The starting design is a nanobody of 123 residues, set against a helix-turn-helix protein from Photorhabdus. All structures and binding effects described here come from computational models, and none is an experimental finding.

Target sequence: MDRELLNLRQKLTSAQWSQIAKMSGTTTAYLNQIAHGFRRPSVSLSQRIEDATVAICPDMAIRKESLAFAPMRRVAK

Starting nanobody sequence: QVQLVETGGGLVQAGGSLRLSCVASGGTSNIYLVGWFRQAPGKERDFVAGIVARSGSTYYQDSVKGRFTISRDNAKNTVYLQMNSLKPEDTAVYYCKAVLVNPVIPGTYDDVWGRGTLVTVSS

Here is the predicted structure of the unmutated complex.
């Protein structure tokens, strides 16, 4: 199952991915969890991620609505 | 076509202040955000601060929070970066970038870079 944010992560350098996390006010670890479907970002974090992808990689920008509709992955504790 | 011109760079002592300006000309109504990036010697170009045109939302790299302030003057099509409490590690070429909404292809963006302005912070 392809997710837009995970697909983006695979196309970016680690430096670009780190800049997106930092600009969004989150960590690369948390951004990875969102990309893999283990966490759903808040409305405000979703907007910040969109703005960050527009700033860092505008040709592959992710819309906040895509983050809202992304499939979630269940993790057994 | 949008063009960006940065001004305000220079040599300053540690602890000092500078204000950078990024003046946009051309078709500026499509600007989604304006960002400041910097490139130190031997390093990649790194995000510093950004401002979203419609909402006014601002973004900062952690290392500059509380010291740098991005602001916009819509009447002058100018984005400012006020840099206070400057440190030698802030030494870099500072670039302005504008990201524009593509008016023809929905959901796509174009970007434009300025030529950069050198900031040198001496100890």
């Amino acid at each position: 199952m392809d997710r837009e944010l995970l697909n983006l992560r695979q196309k970016l350098t680690s430096a670009q991915w780190s800049q997106i996390a930092k600009m969004s006010g989150t960590t690369t670890a948390y951004l990875n969890q969102i990309a893999h479907g283990f966490r759903r970002p808040s409305v405000s974090l979703s907007q910040r991620i969109e703005d960050a992808t527009v700033a860092i990689c505008p040709d592959m920008a992710i819309r906040k609505e895509s983050l809202a509709f992304a499939p979630m992955r269940r993790v057994a504790k | 076509q949008v063009q960006l011109v940065e001004t305000g760079g220079g040599l300053v002592q540690a602890g000092g202040s500078l204000r950078l300006s990024c003046v946009a000309s051309g078709g500026t109504s499509n600007i989604y955000l304006v960002g400041w990036f910097r490139q130190a010697p031997g390093k990649e170009r790194d995000f510093v601060a950004g401002i979203v045109a419609r909402s006014g939302s601002t973004y900062y790299q952690d290392s500059v929070k509380g010291r740098f302030t991005i602001s916009r003057d819509n009447a002058k099509n100018t984005v400012y970066l006020q840099m206070n409490s400057l440190k030698p590690e802030d030494t870099a070429v500072y670039y302005c970038k504008a990201v524009l909404v593509n008016p023809v292809i929905p959901g796509t963006y174009d970007d434009v870079w300025g030529r950069g302005t050198l900031v040198t912070v001496s100890s």

Residues are numbered sequentially along each chain, rather than by an antibody scheme. The nanobody sits mainly on the target helix bearing Asp51, Val54 and Ala55. In CDR1, Tyr32 hydrogen-bonds to Asp51 and lies against Val54, while Leu33 touches Ala55. In CDR2, Val52 rests on Asp51, and Tyr59 hydrogen-bonds to that aspartate while packing against it, Met23 and Arg48. Framework Phe47 covers the target's Met23 and Ile56.

From CDR3, Lys97 hydrogen-bonds to the backbone of Ala55 and Val99 meets Val54. Tyr109 spans the target's Val54 and the loop residues Pro58 and Ala61, and Asp111 also touches Pro58. Each round mutates the nanobody and compares it with the baseline, the best design up to that point.

The first round changes tyrosine 59 to asparagine, which is likely to be very detrimental to binding. The model no longer places the nanobody with confidence. Asparagine can form hydrogen bonds, but it is probably too short to reach the target's Asp51 while also covering Met23 and Arg48. The starting design remains the baseline.

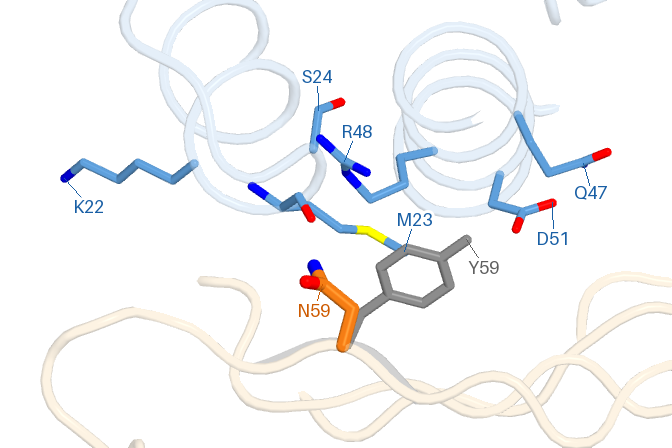
Tyrosine 59 to asparagine, overlaid on the baseline pose near Met23, Arg48 and Asp51, with the old side chain gray, the new one orange and target residues blue. In every panel, a dashed line is a polar contact in that particular model; the description keeps to bonds found in a majority of the models.

In the second round, tyrosine 32 to isoleucine makes the predicted interaction much weaker and is discarded. No reliable pose emerges. Isoleucine is hydrophobic enough to suit the target's Val54, but its side chain cannot hydrogen-bond to Asp51, and its branched shape may substitute poorly for a flat ring.

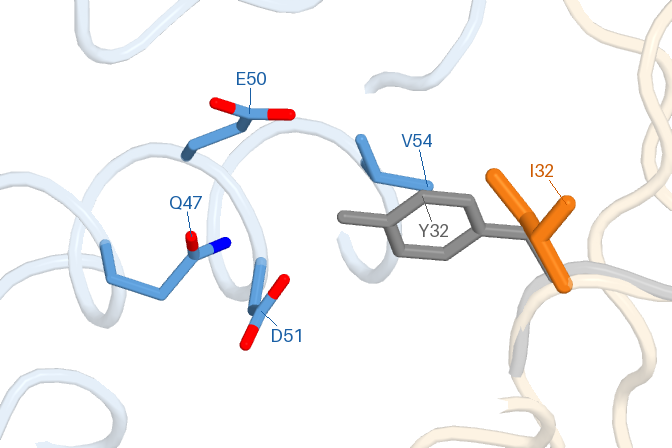
Tyrosine 32 to isoleucine, overlaid on the baseline pose near the target's Asp51 and Val54.

For tyrosine 59 to serine, in the third round, the computed change in binding is a large decrease. The pose is uncertain and the baseline stands. Serine keeps a hydroxyl but holds it close to the backbone, which suggests that the group is of little use without the ring that carries it toward the target's Asp51 and packs against Met23 and Arg48.

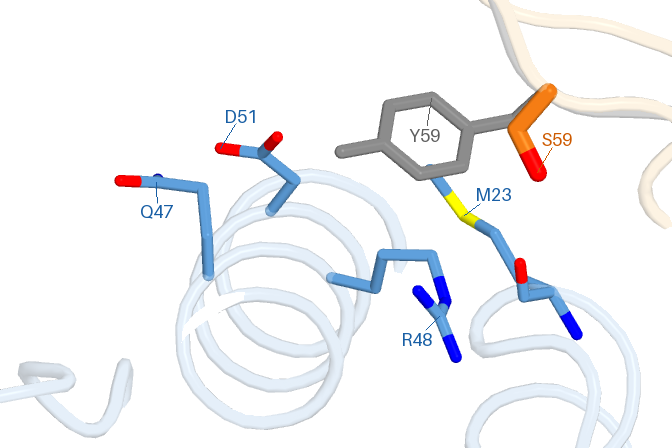
Tyrosine 59 to serine, overlaid on the baseline pose near the target's Met23, Arg48 and Asp51.

The fourth round pairs tyrosine 59 to arginine with tyrosine 109 to glycine, and the complex is predicted to form far less readily. With no dependable pose, both are dropped. Arginine could in principle pair with the target's Asp51, but would also bring positive charge near Arg48. Glycine leaves no side chain to cover Val54, Pro58 and Ala61. The two effects cannot be separated.

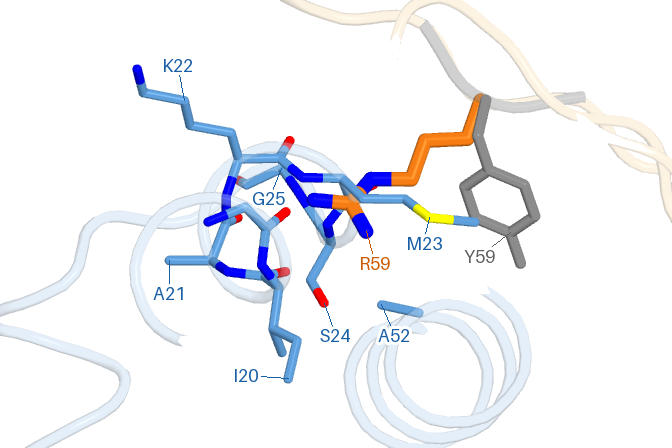
Tyrosine 59 to arginine, overlaid on the baseline pose near the target's Gln19, Lys22 and Met23.

Tyrosine 109 to valine, in the fifth round, is expected to harm binding severely and is not kept. The model finds no convincing placement. Although valine is nonpolar, it is presumably too small to bridge from Val54 on the target's helix to Pro58 and Ala61 in the loop, as the ring does.

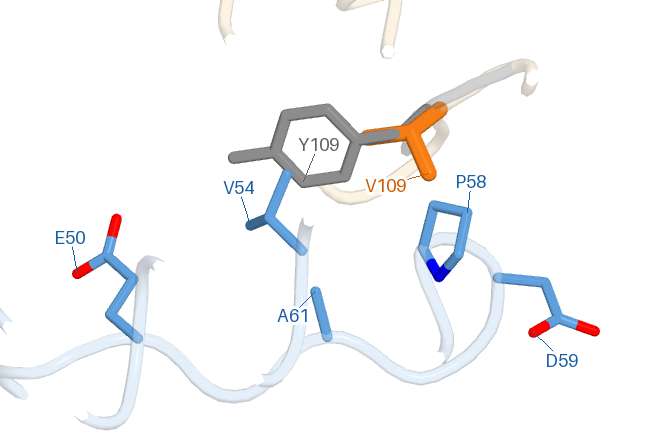
Tyrosine 109 to valine, overlaid on the baseline pose near the target's Val54, Pro58 and Ala61.

In the sixth round, leucine 33 to lysine greatly weakens the modelled interaction. The pose becomes unreliable, and leucine is retained. It rests on the target's Ala55, whose methyl group offers nothing to a charge, so the cost may lie in burying an ammonium group against a nonpolar surface.

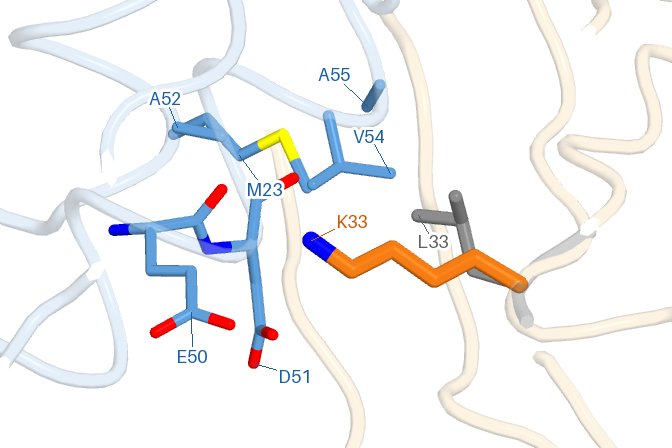
Leucine 33 to lysine, overlaid on the baseline pose near the target's Asp51, Val54 and Ala55.

For serine 57 to arginine, in the seventh round, the computed change in binding is a large increase. This CDR2 serine has no persistent contact with the target, whereas arginine lies against Gln47 and forms a salt bridge with Asp51. Its length and positive charge appear to give the aspartate a complementary partner without sacrificing any existing contact residue. The Arg57 design becomes the baseline.

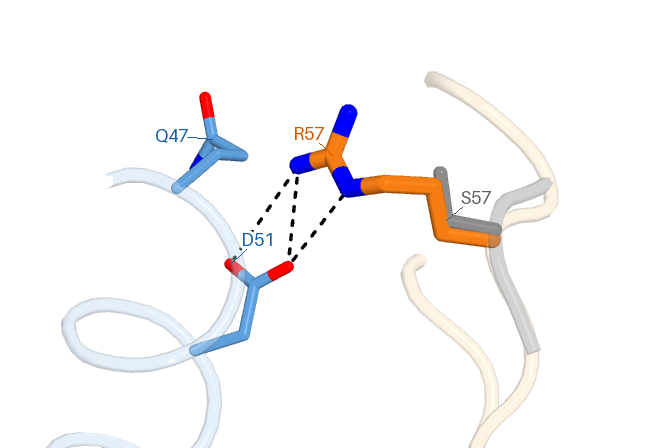
Serine 57 to arginine, with the target's Gln47 and Asp51.

The eighth round combines valine 34 to methionine with valine 104 to arginine, and the complex is expected to form much less readily. The pose is uncertain, and neither mutation is kept. Neither valine, in CDR1 and CDR3 respectively, touches the target consistently, so the contacts do not explain the result. An indirect effect on loop shape is possible.

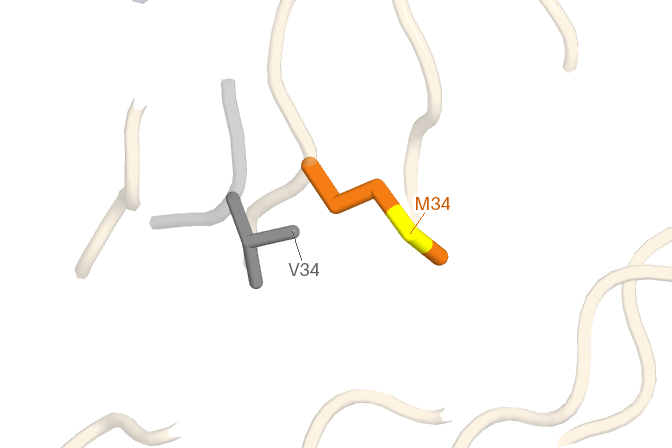
Valine 34 to methionine, with no target residue close enough to be drawn.

Tyrosine 32 to alanine, in the ninth round, is likely to be highly unfavorable for binding relative to the Arg57 baseline, which stands. The model cannot settle on a pose. Alanine lacks both the hydroxyl for the target's Asp51 and the bulk to cover Val54, and the new salt bridge apparently cannot make up for them.

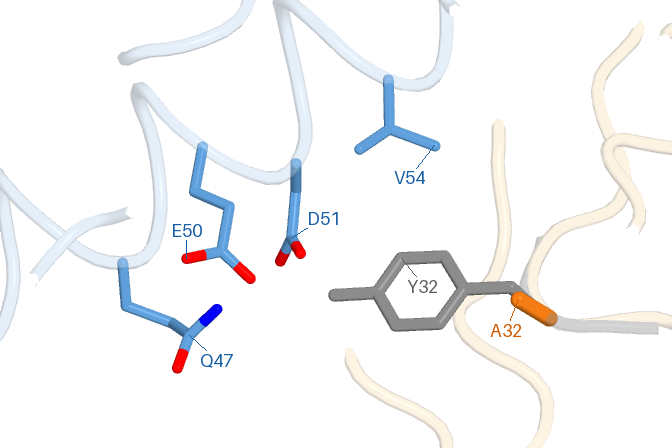
Tyrosine 32 to alanine, overlaid on the baseline pose near the target's Asp51 and Val54.

In the tenth round, tyrosine 59 to proline together with tyrosine 109 to histidine makes the predicted interaction far weaker. No trustworthy pose results, and both are discarded. Proline cannot donate a hydrogen bond to the target's Asp51 and may distort the nanobody's backbone. Histidine offers Val54, Pro58 and Ala61 a smaller, more polar ring, but this pairing cannot show whether it would be tolerated alone.

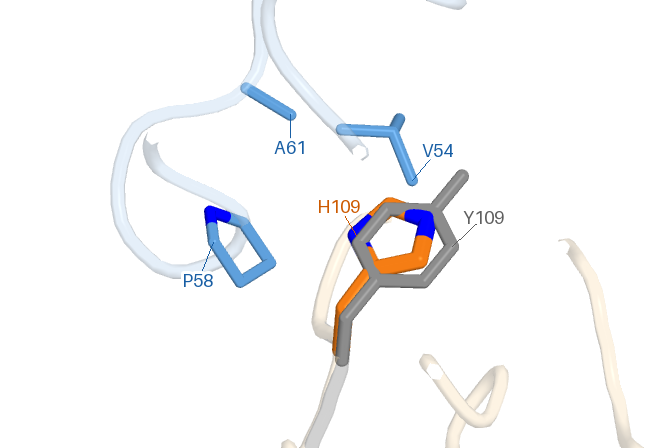
Tyrosine 109 to histidine, with the target's Val54, Pro58 and Ala61.

For tyrosine 59 to phenylalanine, in the eleventh round, predicted binding falls steeply, and tyrosine stays. Only the hydroxyl is removed, leaving a ring that could still pack against the target's Met23 and Arg48, yet the pose is no longer secure. This points to the hydrogen bond with Asp51 as important. Taken with the serine and asparagine results, it suggests that the position needs ring and hydroxyl together.

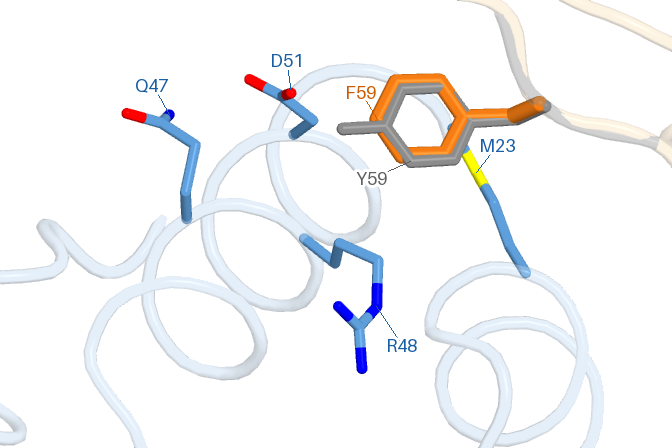
Tyrosine 59 to phenylalanine, overlaid on the baseline pose near the target's Met23, Arg48 and Asp51.

The twelfth round introduces tyrosine 32 to leucine and leucine 33 to alanine, whereupon the modelled complex forms far less readily. Its geometry is uncertain, and the baseline is unchanged. Leucine at 32 cannot supply the hydrogen bond to the target's Asp51, and alanine at 33 offers less surface to Ala55. The result agrees with the other replacements of Tyr32, though either mutation could be responsible.

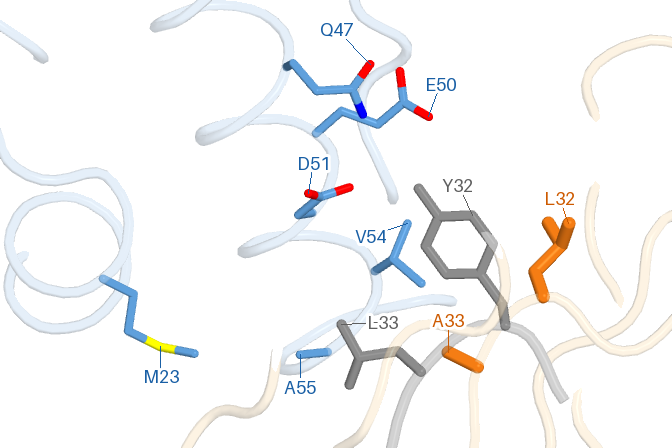
Tyrosine 32 to leucine and leucine 33 to alanine, with the target's Asp51, Val54 and Ala55.

Arginine 57 to leucine and tyrosine 109 to glutamate, combined in the thirteenth round, are likely to impair binding greatly. The nanobody has no well-defined placement, and both are set aside. Leucine cannot form the salt bridge with the target's Asp51, while glutamate presents a charge to the nonpolar Val54, Pro58 and Ala61. Both are plausible causes.

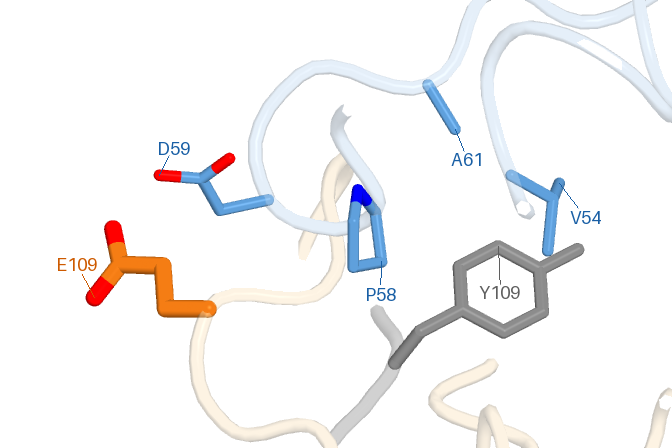
Tyrosine 109 to glutamate, overlaid on the baseline pose near the target's Val54, Pro58, Asp59 and Ala61.

In the fourteenth round, arginine 57 to valine makes the computed interaction much weaker, so arginine remains. Valine makes no lasting contact with the target, giving up both the packing against Gln47 and the salt bridge with Asp51. Like the original serine, it is short and uncharged, which supports the inference that reach and charge are what help here.

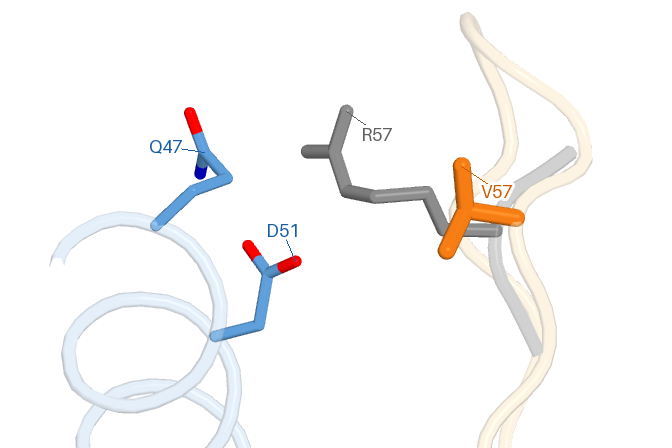
Arginine 57 to valine, with the target's Gln47 and Asp51.

For tyrosine 109 to asparagine, in the fifteenth round, the predicted change in binding is a sharp decrease. The pose is again unresolved, and the mutation is dropped. A small polar amide is a poor match for the target's Val54, Pro58 and Ala61. Since nonpolar valine also fares badly, the breadth of the tyrosine ring probably matters.

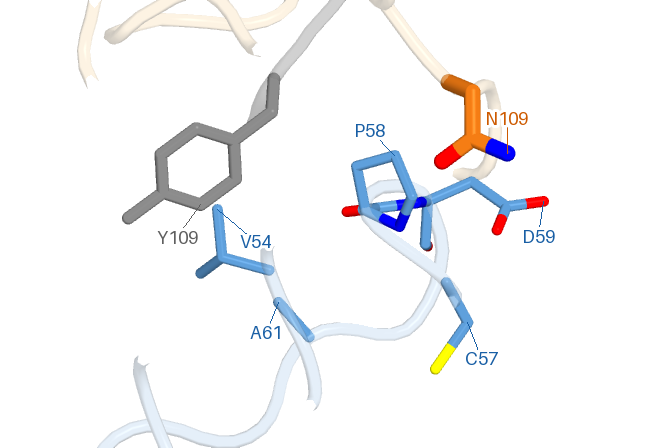
Tyrosine 109 to asparagine, overlaid on the baseline pose near the target's Val54, Pro58 and Ala61.

The sixteenth round pairs valine 101 to tyrosine with aspartate 111 to glutamate, both in CDR3, and the complex is predicted to form more readily. Position 101 has no regular target contact before or after, and the longer glutamate touches the target's Pro58 just as aspartate does. Elsewhere, the nanobody's Leu33 gains a contact with Val54. A small adjustment in fit is possible, but the contacts give no clear explanation, and neither mutation can be credited alone. Both are carried forward.

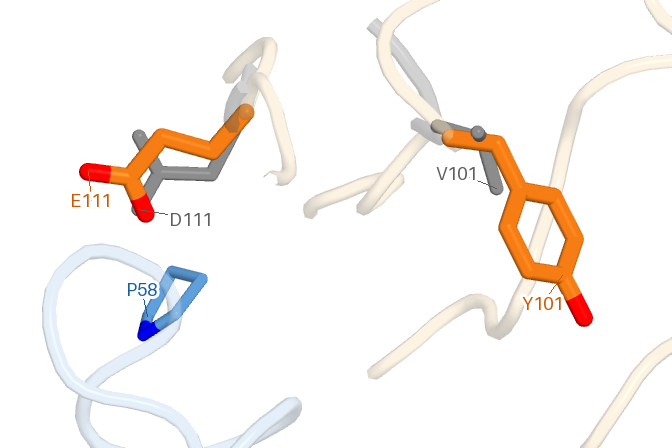
Aspartate 111 to glutamate and valine 101 to tyrosine, with the target's Pro58.

The best design overall thus carries serine 57 to arginine, valine 101 to tyrosine and aspartate 111 to glutamate. It is predicted to bind far better than the starting design, and its interface is modelled with confidence. In this complex, the nanobody's Tyr32 hydrogen-bonds to the target's Glu50 as well as Asp51, Val99 reaches Pro58, and Tyr109 lies on Val54 and Ala61.

Final nanobody sequence: QVQLVETGGGLVQAGGSLRLSCVASGGTSNIYLVGWFRQAPGKERDFVAGIVARSGRTYYQDSVKGRFTISRDNAKNTVYLQMNSLKPEDTAVYYCKAVLYNPVIPGTYDEVWGRGTLVTVSS

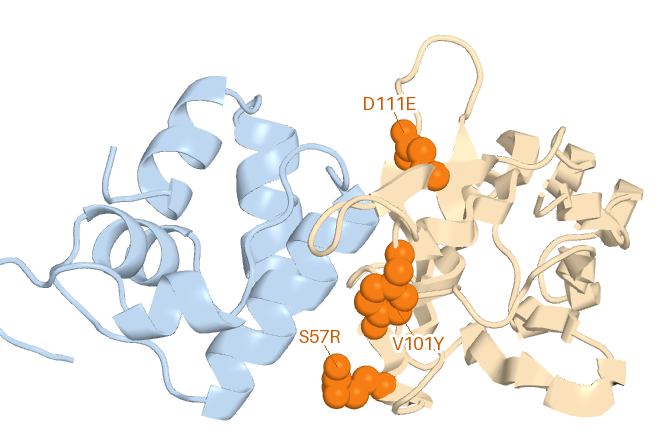
The whole final complex, with the target pale blue, the nanobody pale orange and the side chains that differ from the start as orange spheres.

The predictions favor a binder that surrounds the target's Asp51 with complementary partners: tyrosines at 32 and 59, which combine hydrogen bonding with ring packing, and a long, positively charged side chain such as arginine at 57. Over the nonpolar surface of Val54, Ala55, Pro58 and Ala61, they favor a hydrophobic residue such as leucine at 33 and a broad ring such as tyrosine at 109. The nanobody's Phe47, Val52, Lys97 and Val99 also contribute contacts, but are untested, and Tyr101 and Glu111 are favored only as a pair. The models argue against shrinking any of the three original interface tyrosines, removing the hydroxyl at 59, placing lysine at 33, or giving up the salt bridge from 57.